# Reading a nanobody interface with membrane-anchored ubiquitin-fold protein 2

The target was membrane-anchored ubiquitin-fold protein 2, a small protein from the grass family. The site addressed here consisted mainly of a helix and the loop following it.

Target sequence: MASGGGGGGGMEAVEVRFRLDDGSDIGPSMHDQATTVTALKEFVLARWPQGKEIAPRTVNDVTIINAGQVLENNRTLAESRNLAAESPEGPITMHVVVRRSRPERRVKQPPKARPPERIGCGCTIL

Starting nanobody (VHH) sequence: QVQLVESGGGLVQPGGSLRLSCAASGFTFDDYMMNWVRQPPGKGLEWVSGITPYGLYKTYADSVEGRFTIIRDNDKKMVYLQMTSLKTEDTAVYYCAREKYGGGSPDVSGLDVEGQGTQVTVSS

Structure prediction before any mutation:
């Protein structure tokens, strides 16, 4: 592992686990400490498990809580850590609360939409 | 009403490159993860790539990772798929799709495929 630079090096990636309200987890996964809270929320969106009844649609639907503090979007992971509260073993566990988003209704098509034939001339220039 | 208009497909030789475009309208584009899916001849839809609303995370199917790049431009409400090192197996109709429920998963059942698609044919 090349991470874990001493007091003189740059900040190394840390391992974070995002615990959901139902007790399941996203991660654990490594994140650079310069990562913004907005980026962590986008990571949660990108890794949200399939089949959950409640799912976030956008960053604003996601709240991350660490050591009792709500993380602010424009802060970094480094700024959002509470080193005194962290376990020396295992990843940092952060809690995720989502605002319910109503799913937008799918357009009236079956789930296996047929591919459309080519439209117009069929020649396309980039 | 939601519109997704794909373009940029064509005929290209193996090893070639192509850039697909998707113009989006009729919804709050910046709120949605966007995806590319494709349908190879005689097969069902398969997921290709996804990108988070602010574009900070991108995901790729194993078969295209390292060769394809998804890009979004929220000001122009556009999604792109830059394809390089194309293979005959990449031949398909390509569609962009918005994420229906949130969450980034390679399950096409959670994606809205609205457009007509754009044909990519890779053959010598």
């Amino acid at each position: 592992m090349a991470s874990g630079g001493g007091g003189g090096g740059g900040m190394e990636a840390v391992e974070v686990r995002f615990r959901l309200d139902d007790g399941s987890d996203i991660g654990p996964s490594m994140h650079d400490q310069a990562t913004t809270v907005t980026a962590l929320k986008e990571f949660v969106l990108a890794r949200w498990p399939q089949g959950k009844e409640i799912a976030p649609r956008t960053v604003n639907d996601v709240t991350i809580i660490n050591a009792g503090q709500v993380l602010e979007n424009n802060r970094t992971l480094a700024e959002s850590r509470n080193l005194a509260a962290e376990s020396p073993e295992g990843p940092i566990t952060m809690h995720v609360v989502v605002r319910r988003s109503r799913p937008e209704r799918r357009v009236k098509q079956p789930p296996k939409a047929r591919p459309p034939e080519r439209i117009g001339c069929g020649c396309t220039i980039l | 009403q939601v519109q997704l208009v794909e373009s940029g497909g064509g005929l290209v030789q193996p090893g070639g490159s192509l850039r697909l475009s998707c113009a989006a309208s009729g919804f709050t584009f910046d709120d949605y993860m966007m995806n590319w899916v494709r349908q190879p001849p005689g097969k069902g839809l398969e997921w290709v790539s996804g990108i988070t609303p602010y574009g900070l995370y991108k995901t790729y199917a194993d078969s295209v990772e390292g060769r394809f790049t998804i890009i979004r431009d929220n000001d122009k409400k556009m999604v792109y798929l830059q394809m390089t090192s194309l293979k005959t197996e990449d031949t398909a109709v390509y569609y962009c799709a918005r994420e229906k429920y949130g969450g980034g998963s390679p399950d096409v059942s959670g994606l809205d495929v609205e457009g007509q698609g754009t044909q990519v044919t890779v053959s010598s």

The structures and outcomes below were all computed, and nothing was measured. Residues are numbered sequentially along each chain, without an antibody numbering scheme.

In the starting model, the nanobody's second binding loop, CDR2, lay against the target helix. Binder Thr52 and the backbones of Tyr54 and Leu56 hydrogen-bonded to target Glu42, while binder Pro53 rested on target Leu45. CDR1 met target Arg57, and CDR3 reached target Leu45 and Gln50. Each nanobody mutant was built from and compared with the baseline, meaning the best design up to that point.

## Facing the target loop

The Asp31Tyr mutant was predicted to bind worse. Binder Asp31 had only grazed target Arg57 and Thr58, and the mutant had no reliable pose. A small acidic residue may have suited the neighboring arginine better than a large ring did.

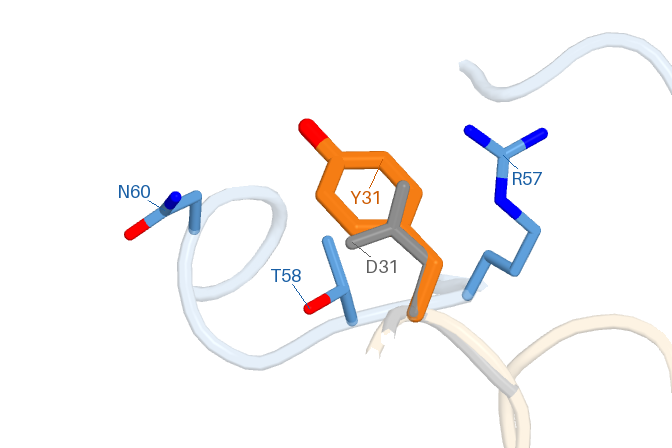
Asp31Tyr overlaid on the baseline pose, with the old side chain in gray, the new one in orange, and target Arg57, Thr58 and Asn60 in blue. The close-ups each come from a single predicted structure, whose polar contacts are dashed; the text counts only contacts that most of the models share.

Gly102Asp, in CDR3, ranked lower. The glycine had made glancing contact with target Pro56 and Arg57, and the mutant could not be placed with confidence. An acid near an arginine can look attractive, but the loop may have needed glycine's small size or flexibility more.

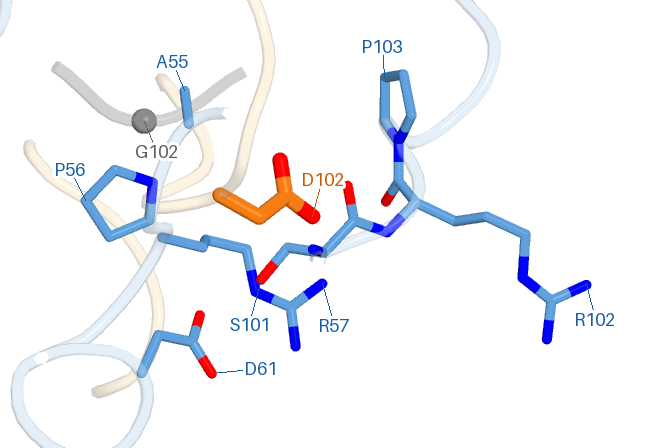
Gly102Asp overlaid on the baseline pose near target Ala55, Pro56 and Arg57.

## CDR2 along the helix

With Gly55Lys, predicted binding was sharply reduced. Binder Gly55 had brushed target Glu42, and no dependable pose emerged for the mutant. Glycine allows backbone angles that other residues resist, so the swap may have distorted the turn around Glu42.

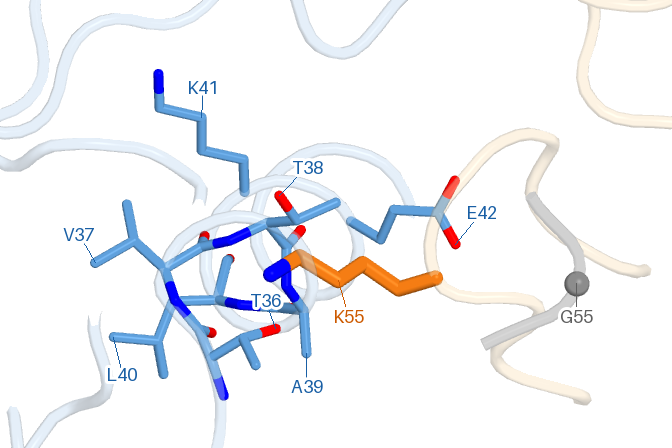
Gly55Lys overlaid on the baseline pose beside target Thr38, Ala39 and Glu42.

Tyr57His was predicted to boost binding and became the baseline. The tyrosine had rested against target Ala39, Glu42 and Phe43. In a shifted pose, histidine kept the packing on Glu42 and Phe43 and hydrogen-bonded to the backbone of Ala39. That new bond from a smaller, polar ring may explain the gain.

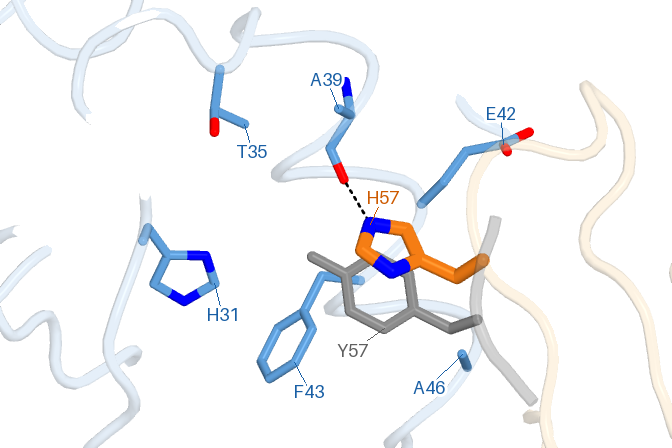
Tyr57His beside target Ala39, Glu42 and Phe43.

## CDR3 and CDR1 around the helix end and loop

Pro106Arg ranked higher and was carried forward. Proline had made no consistent target contact, whereas arginine hydrogen-bonded to the backbone of target Ala46. The pose moved, and binder Ser105 lost its packing against target Gln50. Arginine's reach plausibly helped, since the end of a helix exposes carbonyl oxygens to hydrogen-bond donors.

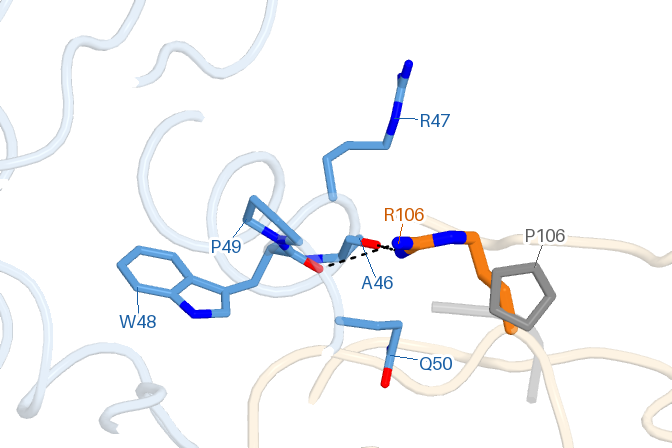
Pro106Arg near target Ala46, Trp48 and Gln50.

The double mutant Tyr32Thr and Tyr101Phe was expected to be a weaker binder. Binder Tyr32 had lain against target Arg57, which threonine scarcely reached. Binder Phe101 kept a faint contact with target Ala55 but lost one with target Ser101. The pose also shifted, removing a backbone hydrogen bond that binder Gly55 had by then formed with target Glu42. Losing the ring against Arg57 was a plausible cost, though neither swap was tested alone.

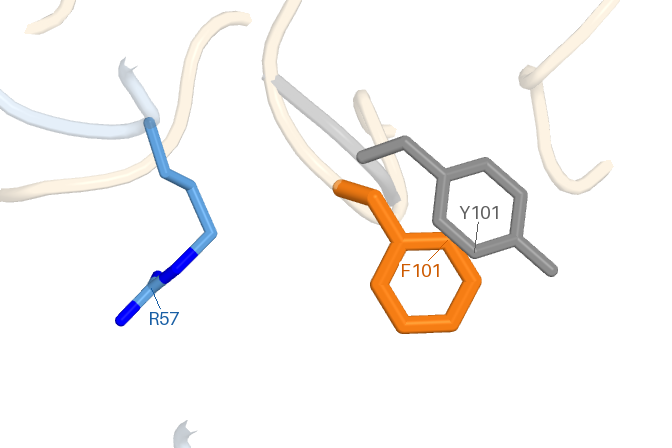
The Tyr101Phe swap of the double mutant, shown with target Arg57.

Ser105Gly left predicted binding essentially unchanged, so serine stayed. The serine had no stable contact in this baseline, and glycine just skimmed target Gln50. As the pose adjusted, binder Asp107 settled against Gln50, while binder Gly103 and Gly104 lost their backbone hydrogen bonds to target Pro56 and Leu45, respectively. The gain and losses may have offset each other.

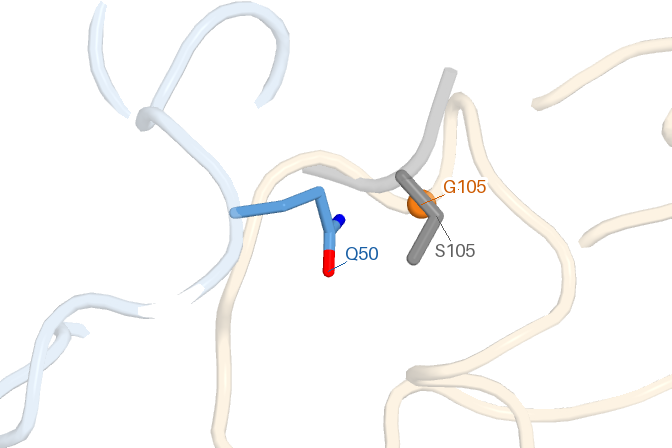
Ser105Gly near target Gln50, with the old binder overlaid on the new pose.

Met33Phe was predicted to diminish binding. Methionine had no lasting contact with the target, while phenylalanine leaned on target Ala46 in an altered pose. The added contact does not explain the loss, although the rigid ring may have disturbed the nanobody's own loops.

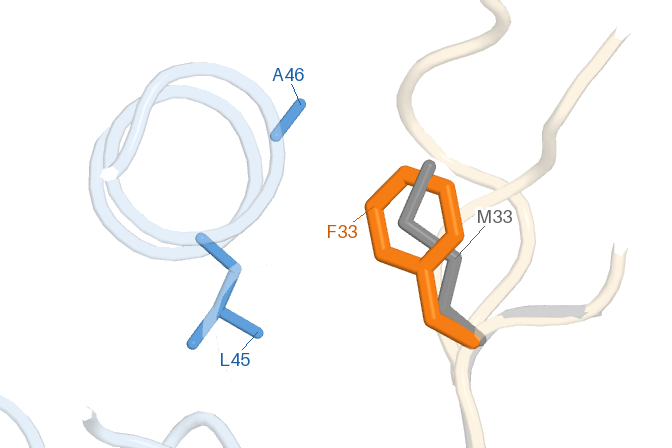
Met33Phe near target Leu45 and Ala46, with the old binder overlaid on the new pose.

## The turn around target Glu42

Thr52Lys ranked far lower. Threonine had hydrogen-bonded to target Glu42 and fitted against both Glu42 and Ala46, but the mutant gave no trustworthy pose. Lysine can pair with glutamate in principle, yet it was probably too long for this spot.

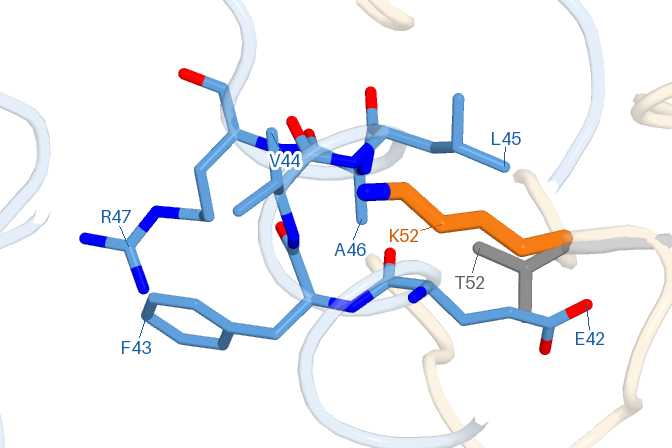
Thr52Lys overlaid on the baseline pose beside target Glu42, Leu45 and Ala46.

Together, Tyr54Leu and Leu56Ile improved predicted binding, and both entered the baseline. Each position kept its backbone hydrogen bond and packing with target Glu42, and Ile56 still met target Ala39. Both gave up target Thr38, and position 54 also left target Val59. In the shifted pose, binder Arg106 lost its bond to target Ala46. These losses do not account for the improvement. The aliphatic pair may have seated the turn more comfortably, but neither swap can be credited separately.

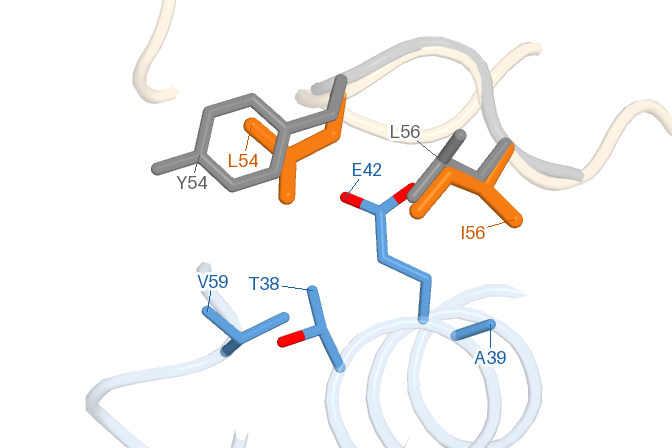
Tyr54Leu and Leu56Ile with target Thr38, Ala39, Glu42 and Val59, the old binder overlaid on the new pose.

His57Tyr was predicted to bind better, so the original tyrosine returned to the baseline. It traded histidine's hydrogen bond to the backbone of target Ala39 for packing on that residue, while staying against target Glu42 and Phe43. Histidine had ranked higher earlier, but binder positions 54, 56 and 106 had since changed. The preferred ring therefore seemed to depend on its surroundings, perhaps through how CDR2 sat on the helix.

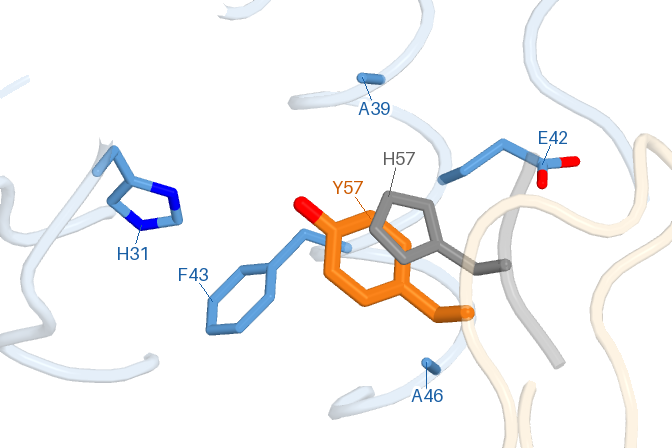
His57Tyr beside target Ala39, Glu42 and Phe43.

The Pro53Tyr mutant was expected to be a much weaker binder. Proline had nestled against target Leu45, and the mutant's placement was uncertain. Tyrosine probably added too much bulk while removing a backbone constraint that shaped the turn.

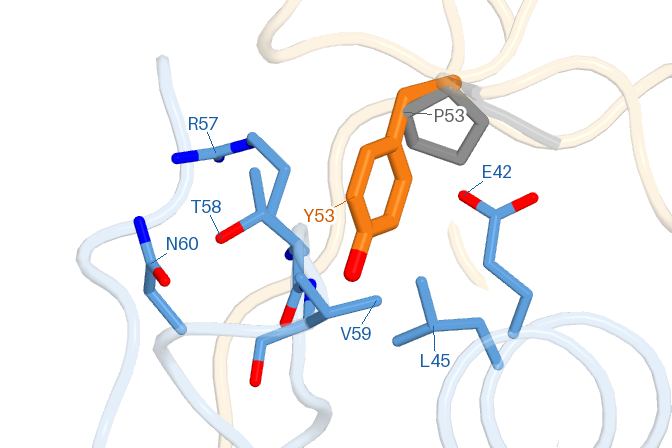
Pro53Tyr overlaid on the baseline pose among target Glu42, Leu45, Arg57 and Val59.

## Loop backbones and the interface edge

Gly103Leu reduced predicted binding. The glycine had formed a backbone-to-backbone hydrogen bond with target Pro56, whereas leucine made only slight contact with target Trp48 and Ala55. The pose moved, and binder Gly104 lost its bond to target Leu45. Ser105Gly had shed both bonds without an evident penalty, so leucine's bulk may have been part of the problem.

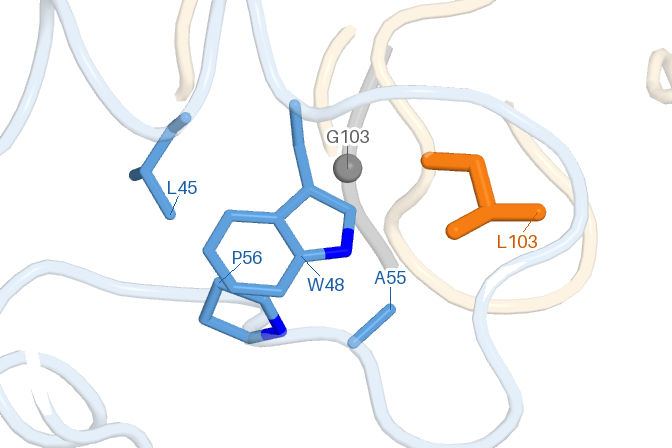
Gly103Leu among target Leu45, Trp48, Ala55 and Pro56.

Back in CDR2, Gly55Leu was predicted to bind far worse. The glycine had touched target Glu42 only lightly, and the mutant had no convincing pose. With charged and hydrophobic replacements both faring badly, the turn likely depended on glycine itself.

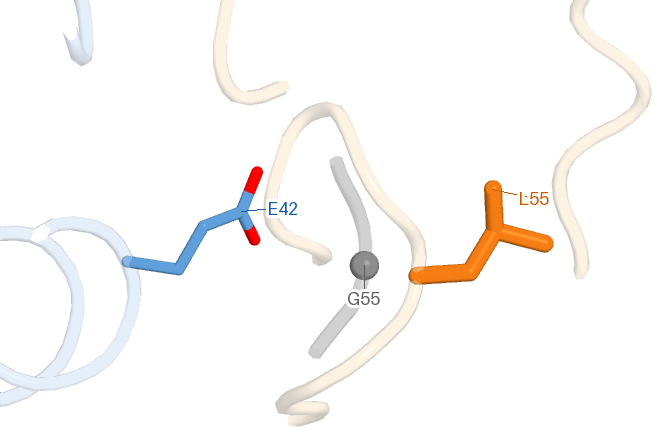
Gly55Leu beside target Glu42.

Leu111Tyr, late in CDR3, ranked lower and was not kept. The pose changed, but neither side chain engaged the target consistently, so the contacts leave this result unexplained.

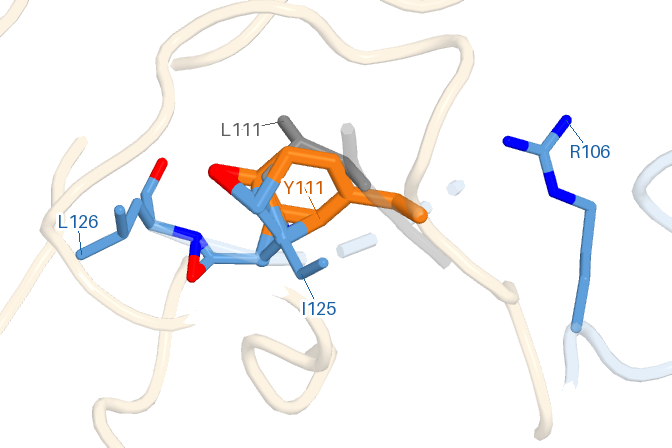
Leu111Tyr shown with target Arg106, Ile125 and Leu126.

## The whole interface

The best design overall carried Tyr54Leu, Leu56Ile and Pro106Arg, and it ranked far higher than the start.

Final nanobody sequence: QVQLVESGGGLVQPGGSLRLSCAASGFTFDDYMMNWVRQPPGKGLEWVSGITPLGIYKTYADSVEGRFTIIRDNDKKMVYLQMTSLKTEDTAVYYCAREKYGGGSRDVSGLDVEGQGTQVTVSS

Its interface was modelled with confidence. CDR2 held the helix, while binder Asp31 and Tyr32 lay against target Thr58 and Arg57, respectively. Contacts also extended to a later stretch of the target, where Glu104 formed a salt bridge with binder Arg98 and a hydrogen bond with binder Tyr32. Binder Lys100, Tyr101 and Val113 met target Arg106, Pro103 and Pro111, in that order.

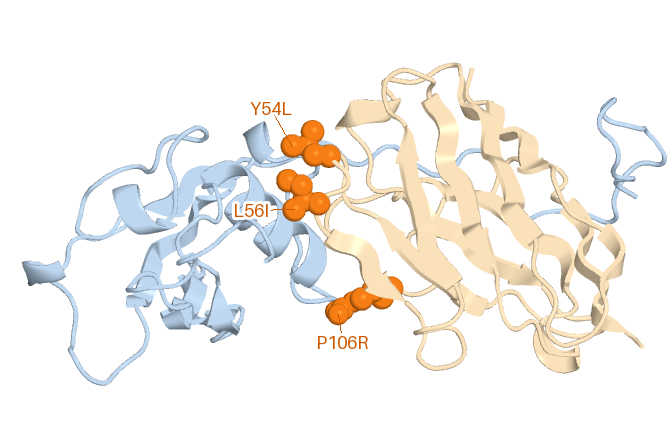
The final complex, with the target in pale blue, the binder in pale orange, and side chains that differ from the start as orange spheres.

## What this target wants from a binder

The predictions favored a compact CDR2 turn hydrogen-bonded to target Glu42, with a short, polar threonine at binder position 52, proline at 53 and glycine at 55. Leucine at 54 and isoleucine at 56 were preferred as a pair. Position 57 placed a ring against the helix, with tyrosine ahead of histidine in the final setting.

Elsewhere on the binder, the models favored Asp31 and Tyr32 facing the target loop, although the tyrosine's value was tested only together with Tyr101. They also favored glycines at 102 and 103, and arginine over proline at 106, though its hydrogen bond did not persist. Position 105 accepted serine or glycine.

The swaps to avoid most were those putting large side chains at binder positions 52, 53 and 55, even when the charge looked complementary. New aromatic rings at 31, 33 and 111 also reduced predicted binding, so a position with little target contact was not necessarily free to change.